A binder for the prolyl-tRNA synthetase associated domain, one change at a time

Target, prolyl-tRNA synthetase associated domain-containing protein from Eubacteriales: MILQKLDELKIPYQLYPHEPVQTMEDLAAIDETIGVPHCKNLFLCNRQETDFYLLLLQGQKAFRTASVSKQLGVSRLSFGSAENLWRLLRTMPGAISPLGLAFDTSHAVRLLIDRDLAGEEMICVHPLVNDASLVMRRSDLLGKFLDATGHRPIWVDIE
Starting binder, a 90-residue helical minibinder: SLEKVFDKLVKKVKKKAKKIKTLKDLEKLMVKVLKKAKKLRKKTKDKKDRKEVEKFIDKLFDVFLDRIEELPVSLLEVFEFSEKMRETVA

Backbone model:
């Protein structure tokens, strides 16, 4: 269970159970109650499904796959399949999360972080389920957590 | 050249996609176009020409992803559309 991993890493977090959600719009009332809005989590891949990316950005920002593809110097990325999402990150649409990187032992998924998230001290993410939310320090995600998984993030500028 | 022929076809598809205002109709155009591209790839035996067909498919993906991102659709709908594009041309 991913919560046990966070405990082993001594990463403080707050867990908020709620009704199942499917979309960012479903999260609006939940975010207001929690006081830390969910980031948008976009699981992306190339057409051949050989290269995978997880993009984190502010929840209110429009998704712009062309811009991130150009910044990376790769062919146009698109949203990855539910099958690959489960295989690589052990989650489902509606619960996409950087915590799934704990299961990406082959480092097949590259974490991309929108620079606008640098101003956020706390981050709200899914704990790989769609009926709870988890708040933690972004510095713990990018430090302790990613050090343990062996992933290095790439900062991007989403317009 | 083959590249010039494909660029002309991409422009035609882009003009058609620009006129489409619903996800349902965009999906119909996308499936129709990508099935034809898949058939072309299967019939193309020369390695250099197959590489040009792959570039053509990449440009078609650009067209359809640009268009769906302009429509009033949810992230889930874009997710499902993306999956279907790859499946159609696989």

The site we looked at is a patch of the target with two characters. One part is basic, with R47, R64 and R76 exposed. The other is largely nonpolar, built around L42, F63, F79 and P93, with E49 at one edge. The starting binder covered it with two helices. On helix 3, E54 and D58 paired with target R47, D62 and D66 paired with target R76, and E69 reached target F63, T65 and R76. On helix 4, L75, V78 and F79 lay on the nonpolar part, while S82, E83 and R86 made polar contacts around it. Nothing here was measured at the bench: the structures and the binding effects alike are computational predictions. Each mutant was built on the running best, which at the outset was the starting binder.

1. The first mutant carried D62E and D66Y, both on helix 3. It was worth a look, because it was predicted to impair binding to the target, and by a large margin. In the running best, both aspartates formed salt bridges with target R76. E62 kept its bridge, but Y66 had only marginal contact with R64 and R76. Tyrosine has no negative charge to offer an arginine, which probably hurt, though the pair was never separated. The starting binder remained the running best.

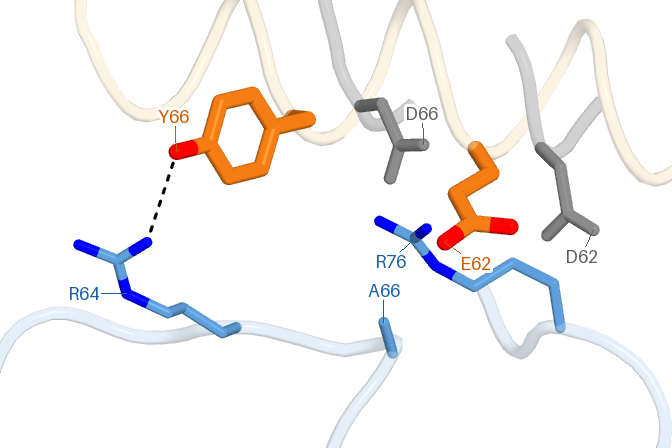
Close-up of D62E and D66Y, with the old side chains in gray, the new ones in orange, and target residues R64, A66 and R76 in blue. Each close-up shows one of several predicted models, with close polar atoms joined by dashes; some don't hold up in repeat predictions, and the text doesn't count them.

2. Entry two: F79T and R86W, both on helix 4, binder against the target. This was a predicted regression from the running best, again a large one. Binder F79 had rested on target F79, G80, S81, A82 and P93. Binder R86 had bridged to E49, hydrogen-bonded to S78 and to the backbone of target F79, and lain against C45 and R47. The model gave no placement of the mutant reliable enough to read new contacts from. A plausible reason is that tryptophan cannot replace arginine's charge beside E49, but the two changes came together. The running best was unchanged.

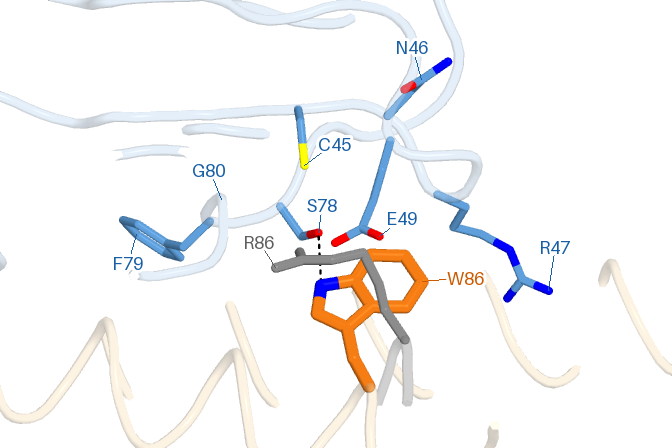
Close-up of R86W with target residues C45, N46, R47, E49, S78, F79 and G80.

3. Introduced into the running best, E69L on helix 3 produced a predicted loss in binding to the target. This change was made alone, so the result belongs to it. E69 had touched F63, hydrogen-bonded to T65 and bridged to R76. L69 kept only the contact with F63. Leucine can neither hydrogen-bond through its side chain nor carry charge, and that likely outweighed any nonpolar benefit. Nearby, binder L65 swapped R76 for target F79. The starting binder stayed in place.

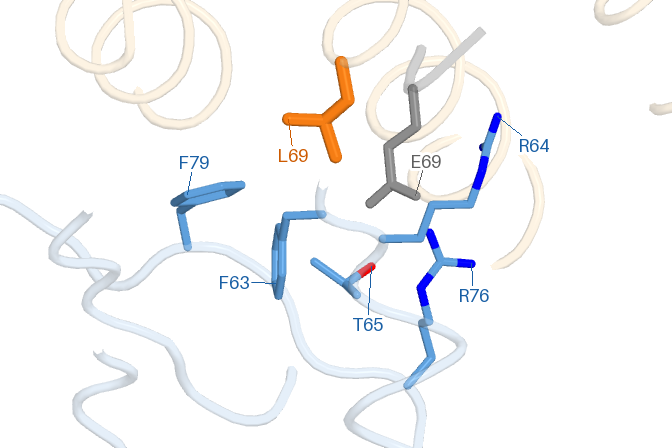
Close-up of E69L with target residues F63, R64, T65, R76 and F79.

4. Under the mutant with F61M on helix 3 and S82D on helix 4, interaction with the target was predicted to be disfavoured. At the changed positions, little moved. M61 still lay against R47, as F61 had, and D82 still hydrogen-bonded to the backbone of target F79, as S82 had. The differences were next door: E54 lost both its salt bridge and its backbone hydrogen bond to R47, while D62 gained a bridge to R47. Losing E54's hold may have mattered, but neither change can be singled out. The mutant was not carried forward.

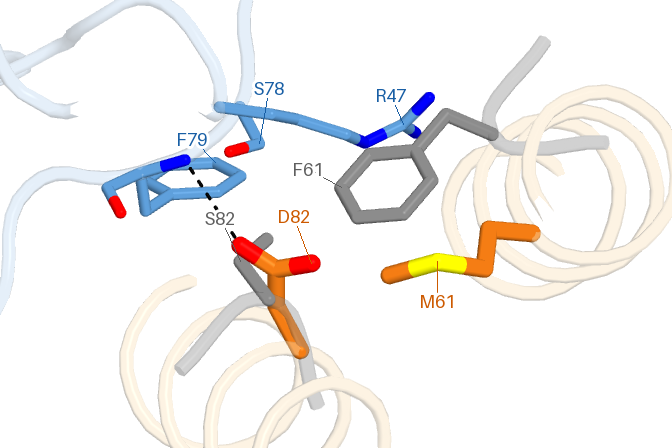
Close-up of S82D and F61M with target residues R47, S78 and F79.

5. Effect on affinity of E69R on helix 3 with V78A on helix 4: detrimental, by a large predicted margin. E69 had its contacts with F63, T65 and R76; V78 had lain against F63 and target F79. No dependable placement came back for this mutant, so its new contacts are unknown. Arginine does reverse the charge at a position that had faced R76, which is a likely problem. Alanine also offers less nonpolar surface than valine, and the pair leaves the blame shared. The starting binder was still the running best.

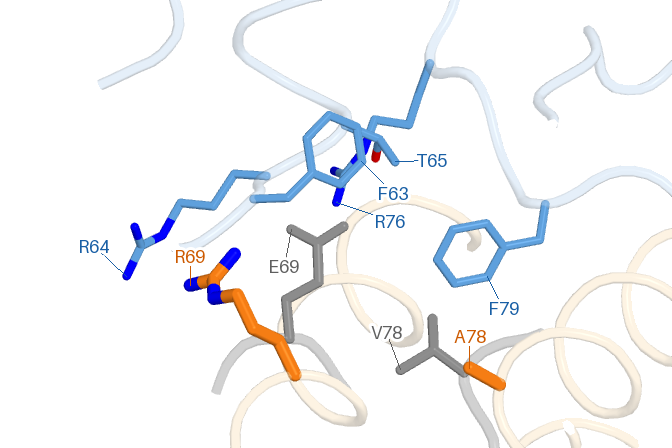
Close-up of E69R and V78A with target residues F63, R64, T65, R76 and F79.

6. Computed for D66E on helix 3, alone: weaker binding to the target. The charge was the same and the side chain one carbon longer, yet the salt bridge from D66 to R76 was gone, and E66 made only slight contact with that arginine. Binder L75 also lost its contact with K40. The inference is that length matters here as well as charge. The running best did not change.

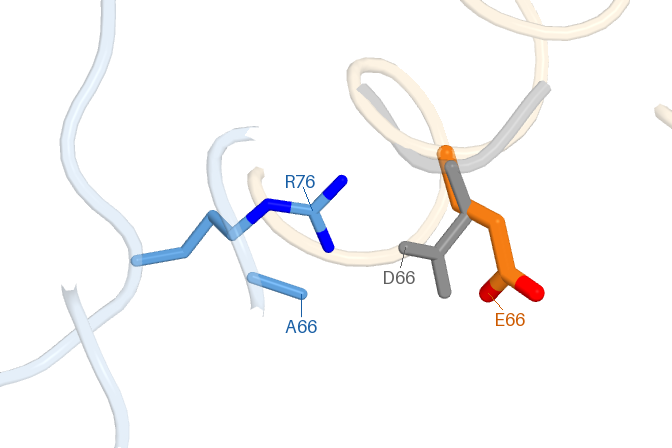
Close-up of D66E with target residues A66 and R76.

7. The next mutant had K14R on helix 1 and E70D near the end of helix 3. It was worth a look, because it was predicted to improve binding to the target. Position 14 had no lasting contact with the target before or after. E70 had none either, but D70 formed a salt bridge with R64, and E69 picked up packing against T65. The new bridge is the likeliest reason, though K14R was not tested apart from it. This mutant became the running best.

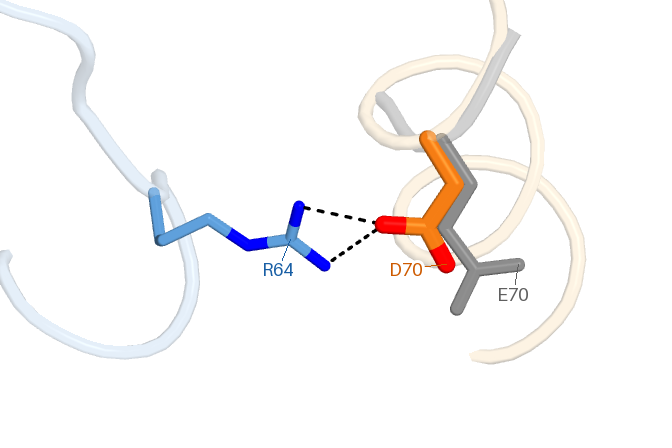
Close-up of E70D with target residue R64.

8. Entry eight: L75N and F79T on helix 4, binder against the target. The prediction was essentially no change from the running best. That is surprising on the contacts. L75 had lain on K40, L42 and target F79, and N75 held nothing steadily. Binder F79 had covered target F79, G80, S81, A82 and P93, and T79 only grazed the first four. The backbone of D66 gained a hydrogen bond to R64, but the contacts don't really explain why so much lost packing cost so little. The mutant from trial 7 was kept.

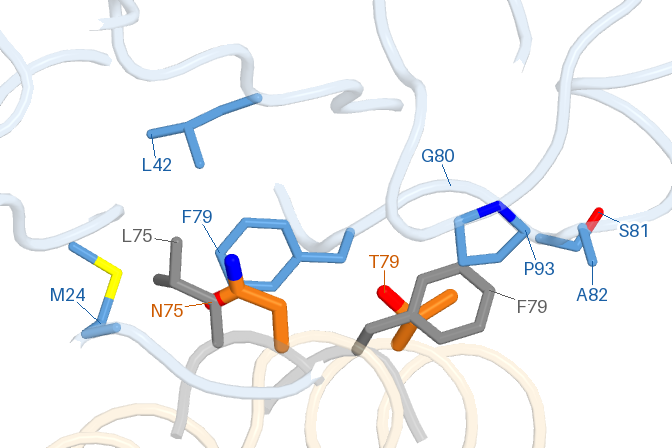
Close-up of F79T and L75N with target residues M24, L42, F79, G80, S81, A82 and P93.

9. Introduced into the running best, E69S on helix 3 and R86E on helix 4 produced a large predicted loss in binding to the target. The binder settled in a shifted position. S69 hydrogen-bonded to R64 and to the backbone of F63, but E69's bridge to R76 was gone. E86 bridged to R76 instead of E49 and kept a hydrogen bond to S78. Putting a negative charge where arginine had met E49 probably helped dislodge the old arrangement, though E69S may have contributed too. The running best held.

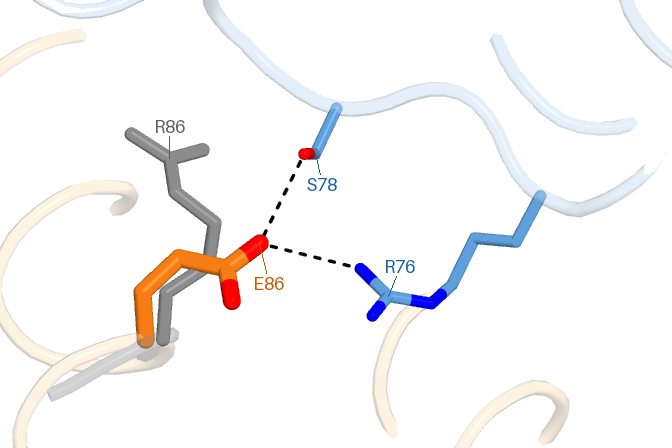
Close-up of R86E, with the old binder laid onto the new pose, and target residues R76 and S78.

10. Under the mutant with D62W on helix 3 and S82Y on helix 4, interaction with the target was predicted to be disfavoured. W62 gave up the salt bridge with R76 and spread over R47, R76, L77 and S78. Y82 lost the hydrogen bond to the backbone of target F79 but gained one to S78. E54 again lost its contacts with R47. The broader aromatic contact evidently did not make up for the lost polar ones, if the model is right, and the two changes can't be told apart. It was not carried forward.

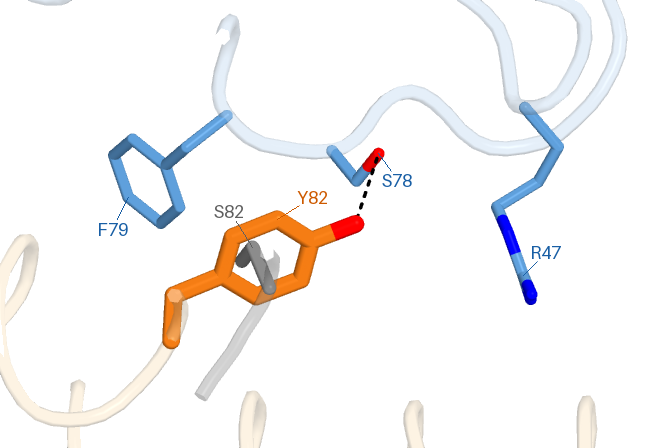
Close-up of S82Y with target residues R47, S78 and F79.

11. Effect on affinity of E69R on helix 3 with L75I on helix 4: detrimental, and strongly so in the prediction. E69 had bridged to R76 and hydrogen-bonded to T65. R69 sat close to R64, like charge against like, which is a likely source of trouble. I75 left K40, L42 and target F79 for Q22, P93 and G94, and D70 lost its bridge to R64. The changes were not separated. The running best was still the mutant from trial 7.

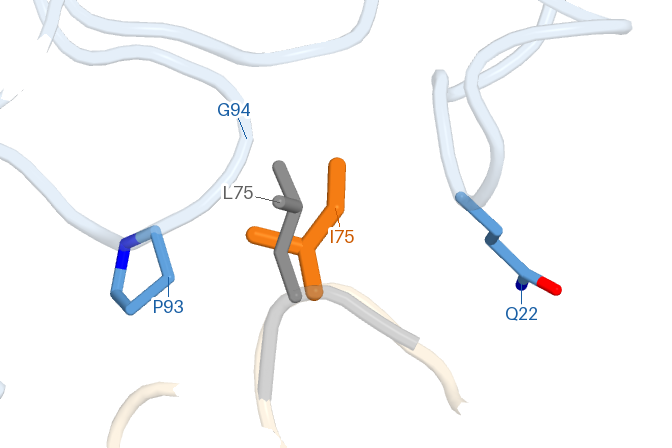
Close-up of L75I, with the old binder laid onto the new pose, and target residues Q22, P93 and G94.

12. Computed for F79M on helix 4, alone: tighter binding to the target. M79 touched target F79 and P93 but gave up G80, S81 and A82, and E83 lost its hydrogen bond to the backbone of A82. In exchange, binder L76 reached P93 and S82 packed against S78. Methionine kept a nonpolar side chain on the nonpolar patch, but the contact list does not by itself show why it beat phenylalanine. This became the running best.

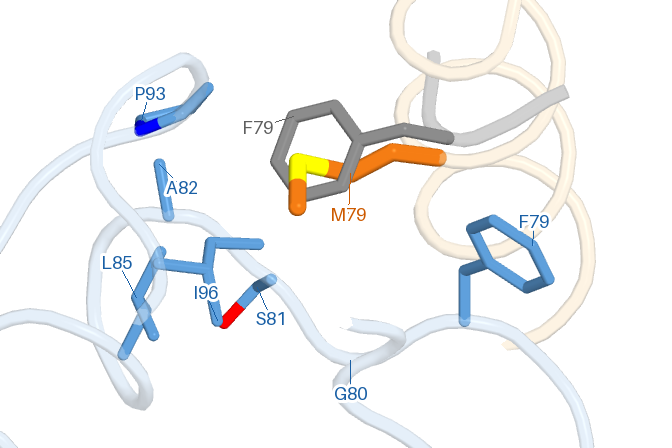
Close-up of F79M with target residues F79, G80, S81, A82, L85, P93 and I96.

13. Next came I68L on helix 3 and V78M on helix 4. This mutant was worth a look, because it was predicted to improve binding to the target. Position 68 had no steady contact with the target either way. V78 had lain against target F79, and so did M78. A longer nonpolar side chain may cover that phenylalanine better, but the listed contacts did not change, and the pair was not split. It became the running best.

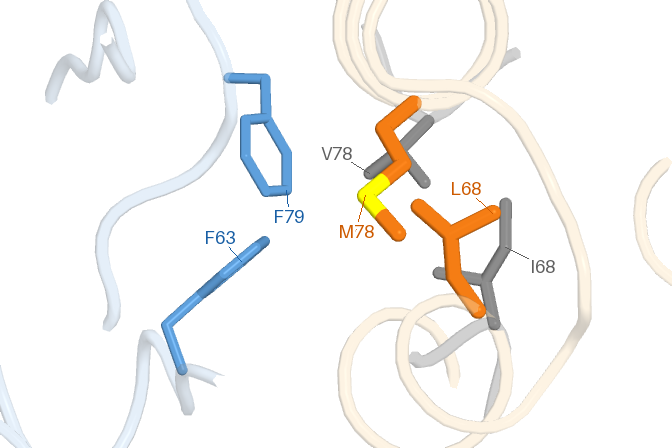
Close-up of V78M and I68L with target residues F63 and F79.

14. Entry fourteen: I57A and E69P, both on helix 3, binder against the target. This was a predicted regression from the running best. A57 had only a faint contact with R47, where I57 had packed against it. E69 had bridged to R64 and R76 and hydrogen-bonded to T65; P69 merely lay against R64. Proline's side chain has no charge or hydrogen-bonding group to replace those contacts, a likely part of the loss, with I57A possibly adding to it. The running best stayed.

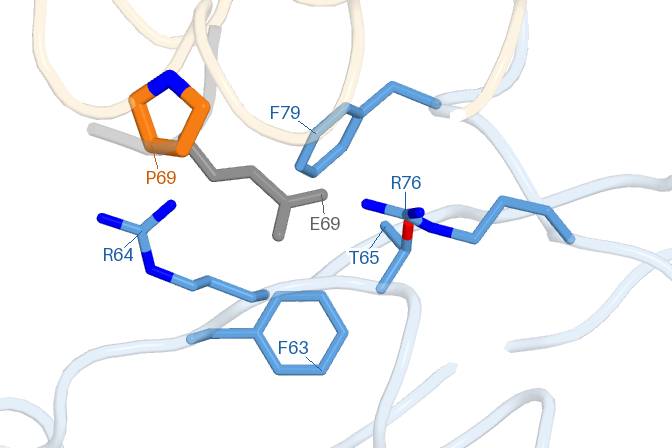
Close-up of E69P with target residues F63, R64, T65, R76 and F79.

15. Introduced into the running best, F61W on helix 3 and S82D on helix 4 produced no appreciable net change in predicted binding to the target. W61 still lay against R47. D82 kept its hydrogen bond to the backbone of target F79 and added one to S78. Small gains and losses were scattered nearby, including R86 losing C45. With the main contacts preserved, a flat result is reasonable. The mutant was not adopted.

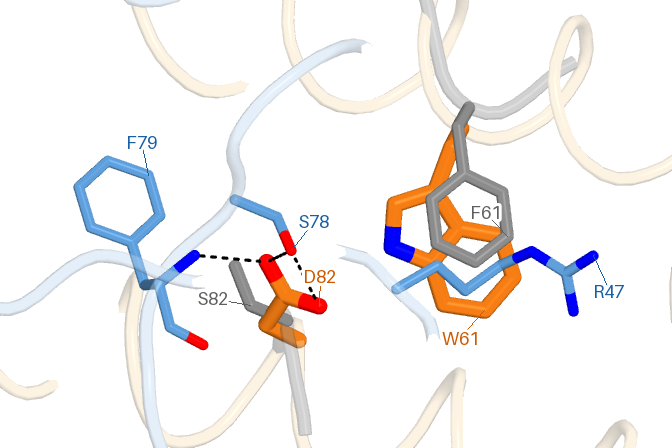
Close-up of S82D and F61W with target residues R47, S78 and F79.

16. Under the mutant with L75M and R86Q, both on helix 4, interaction with the target was predicted to be strongly disfavoured. M75 kept L42 and added F63 and target F79. Q86 kept E49 and the hydrogen bond to S78, but lost the salt bridge with E49, the hydrogen bond to the backbone of target F79, and contact with C45 and R47. Glutamine is neutral, so it cannot form that bridge, and this is the likelier cause, though L75M came with it. The running best stood.

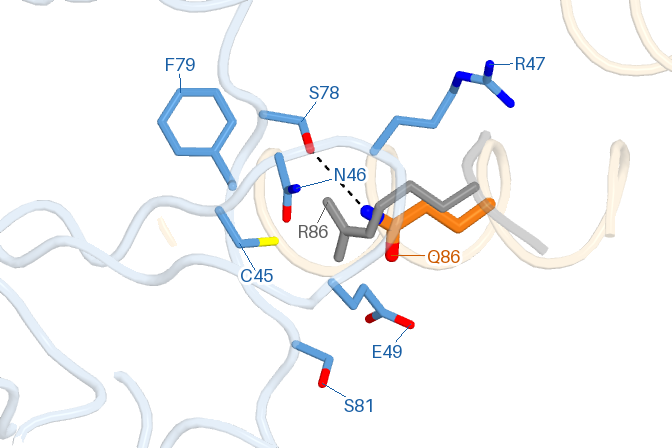
Close-up of R86Q with target residues C45, N46, R47, E49, S78, F79 and S81.

The overall best was therefore the mutant from trial 13, carrying K14R, I68L, E70D, V78M and F79M, and predicted to bind far better than the starting binder: SLEKVFDKLVKKVRKKAKKIKTLKDLEKLMVKVLKKAKKLRKKTKDKKDRKEVEKFIDKLFDVFLDRLEDLPVSLLEMMEFSEKMRETVA

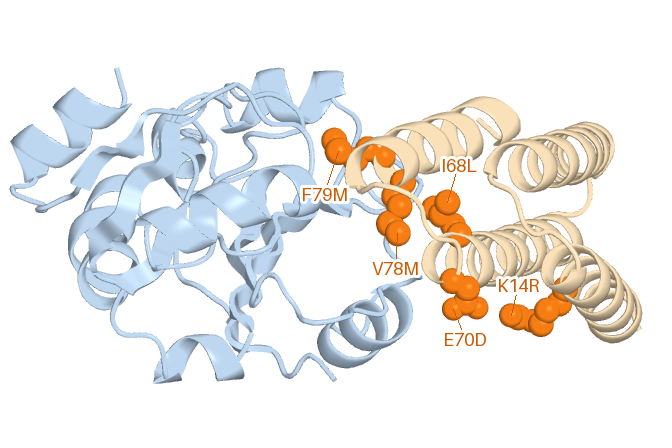
The whole final complex, with the target in pale blue, the binder in pale orange, and the side chains that differ from the start as orange spheres.

So what does this target seem to want? The predictions favor acids on helix 3 facing its arginines. Position 69 is the clearest case: glutamate served better than leucine on its own, and mutants with arginine, serine or proline there also fell back, though each had a second change. At 66, aspartate is favored even over glutamate. At 70, aspartate looks useful for reaching R64. Keeping D62 is prudent, and E54 and D58 pair with R47 but were never varied.

On helix 4, the nonpolar patch around target F79 and P93 favors methionine at 79, and probably at 78. Position 75 remains unclear, since its changes always came in pairs. S82 tolerated aspartate in one pair but not in another. R86 looks important: tryptophan, glutamate and glutamine there all came with large predicted losses, never in isolation. What the predictions advise against is placing positive charge at 69, trading the acids facing R64 and R76 for nonpolar side chains, or giving up the arginine that meets E49.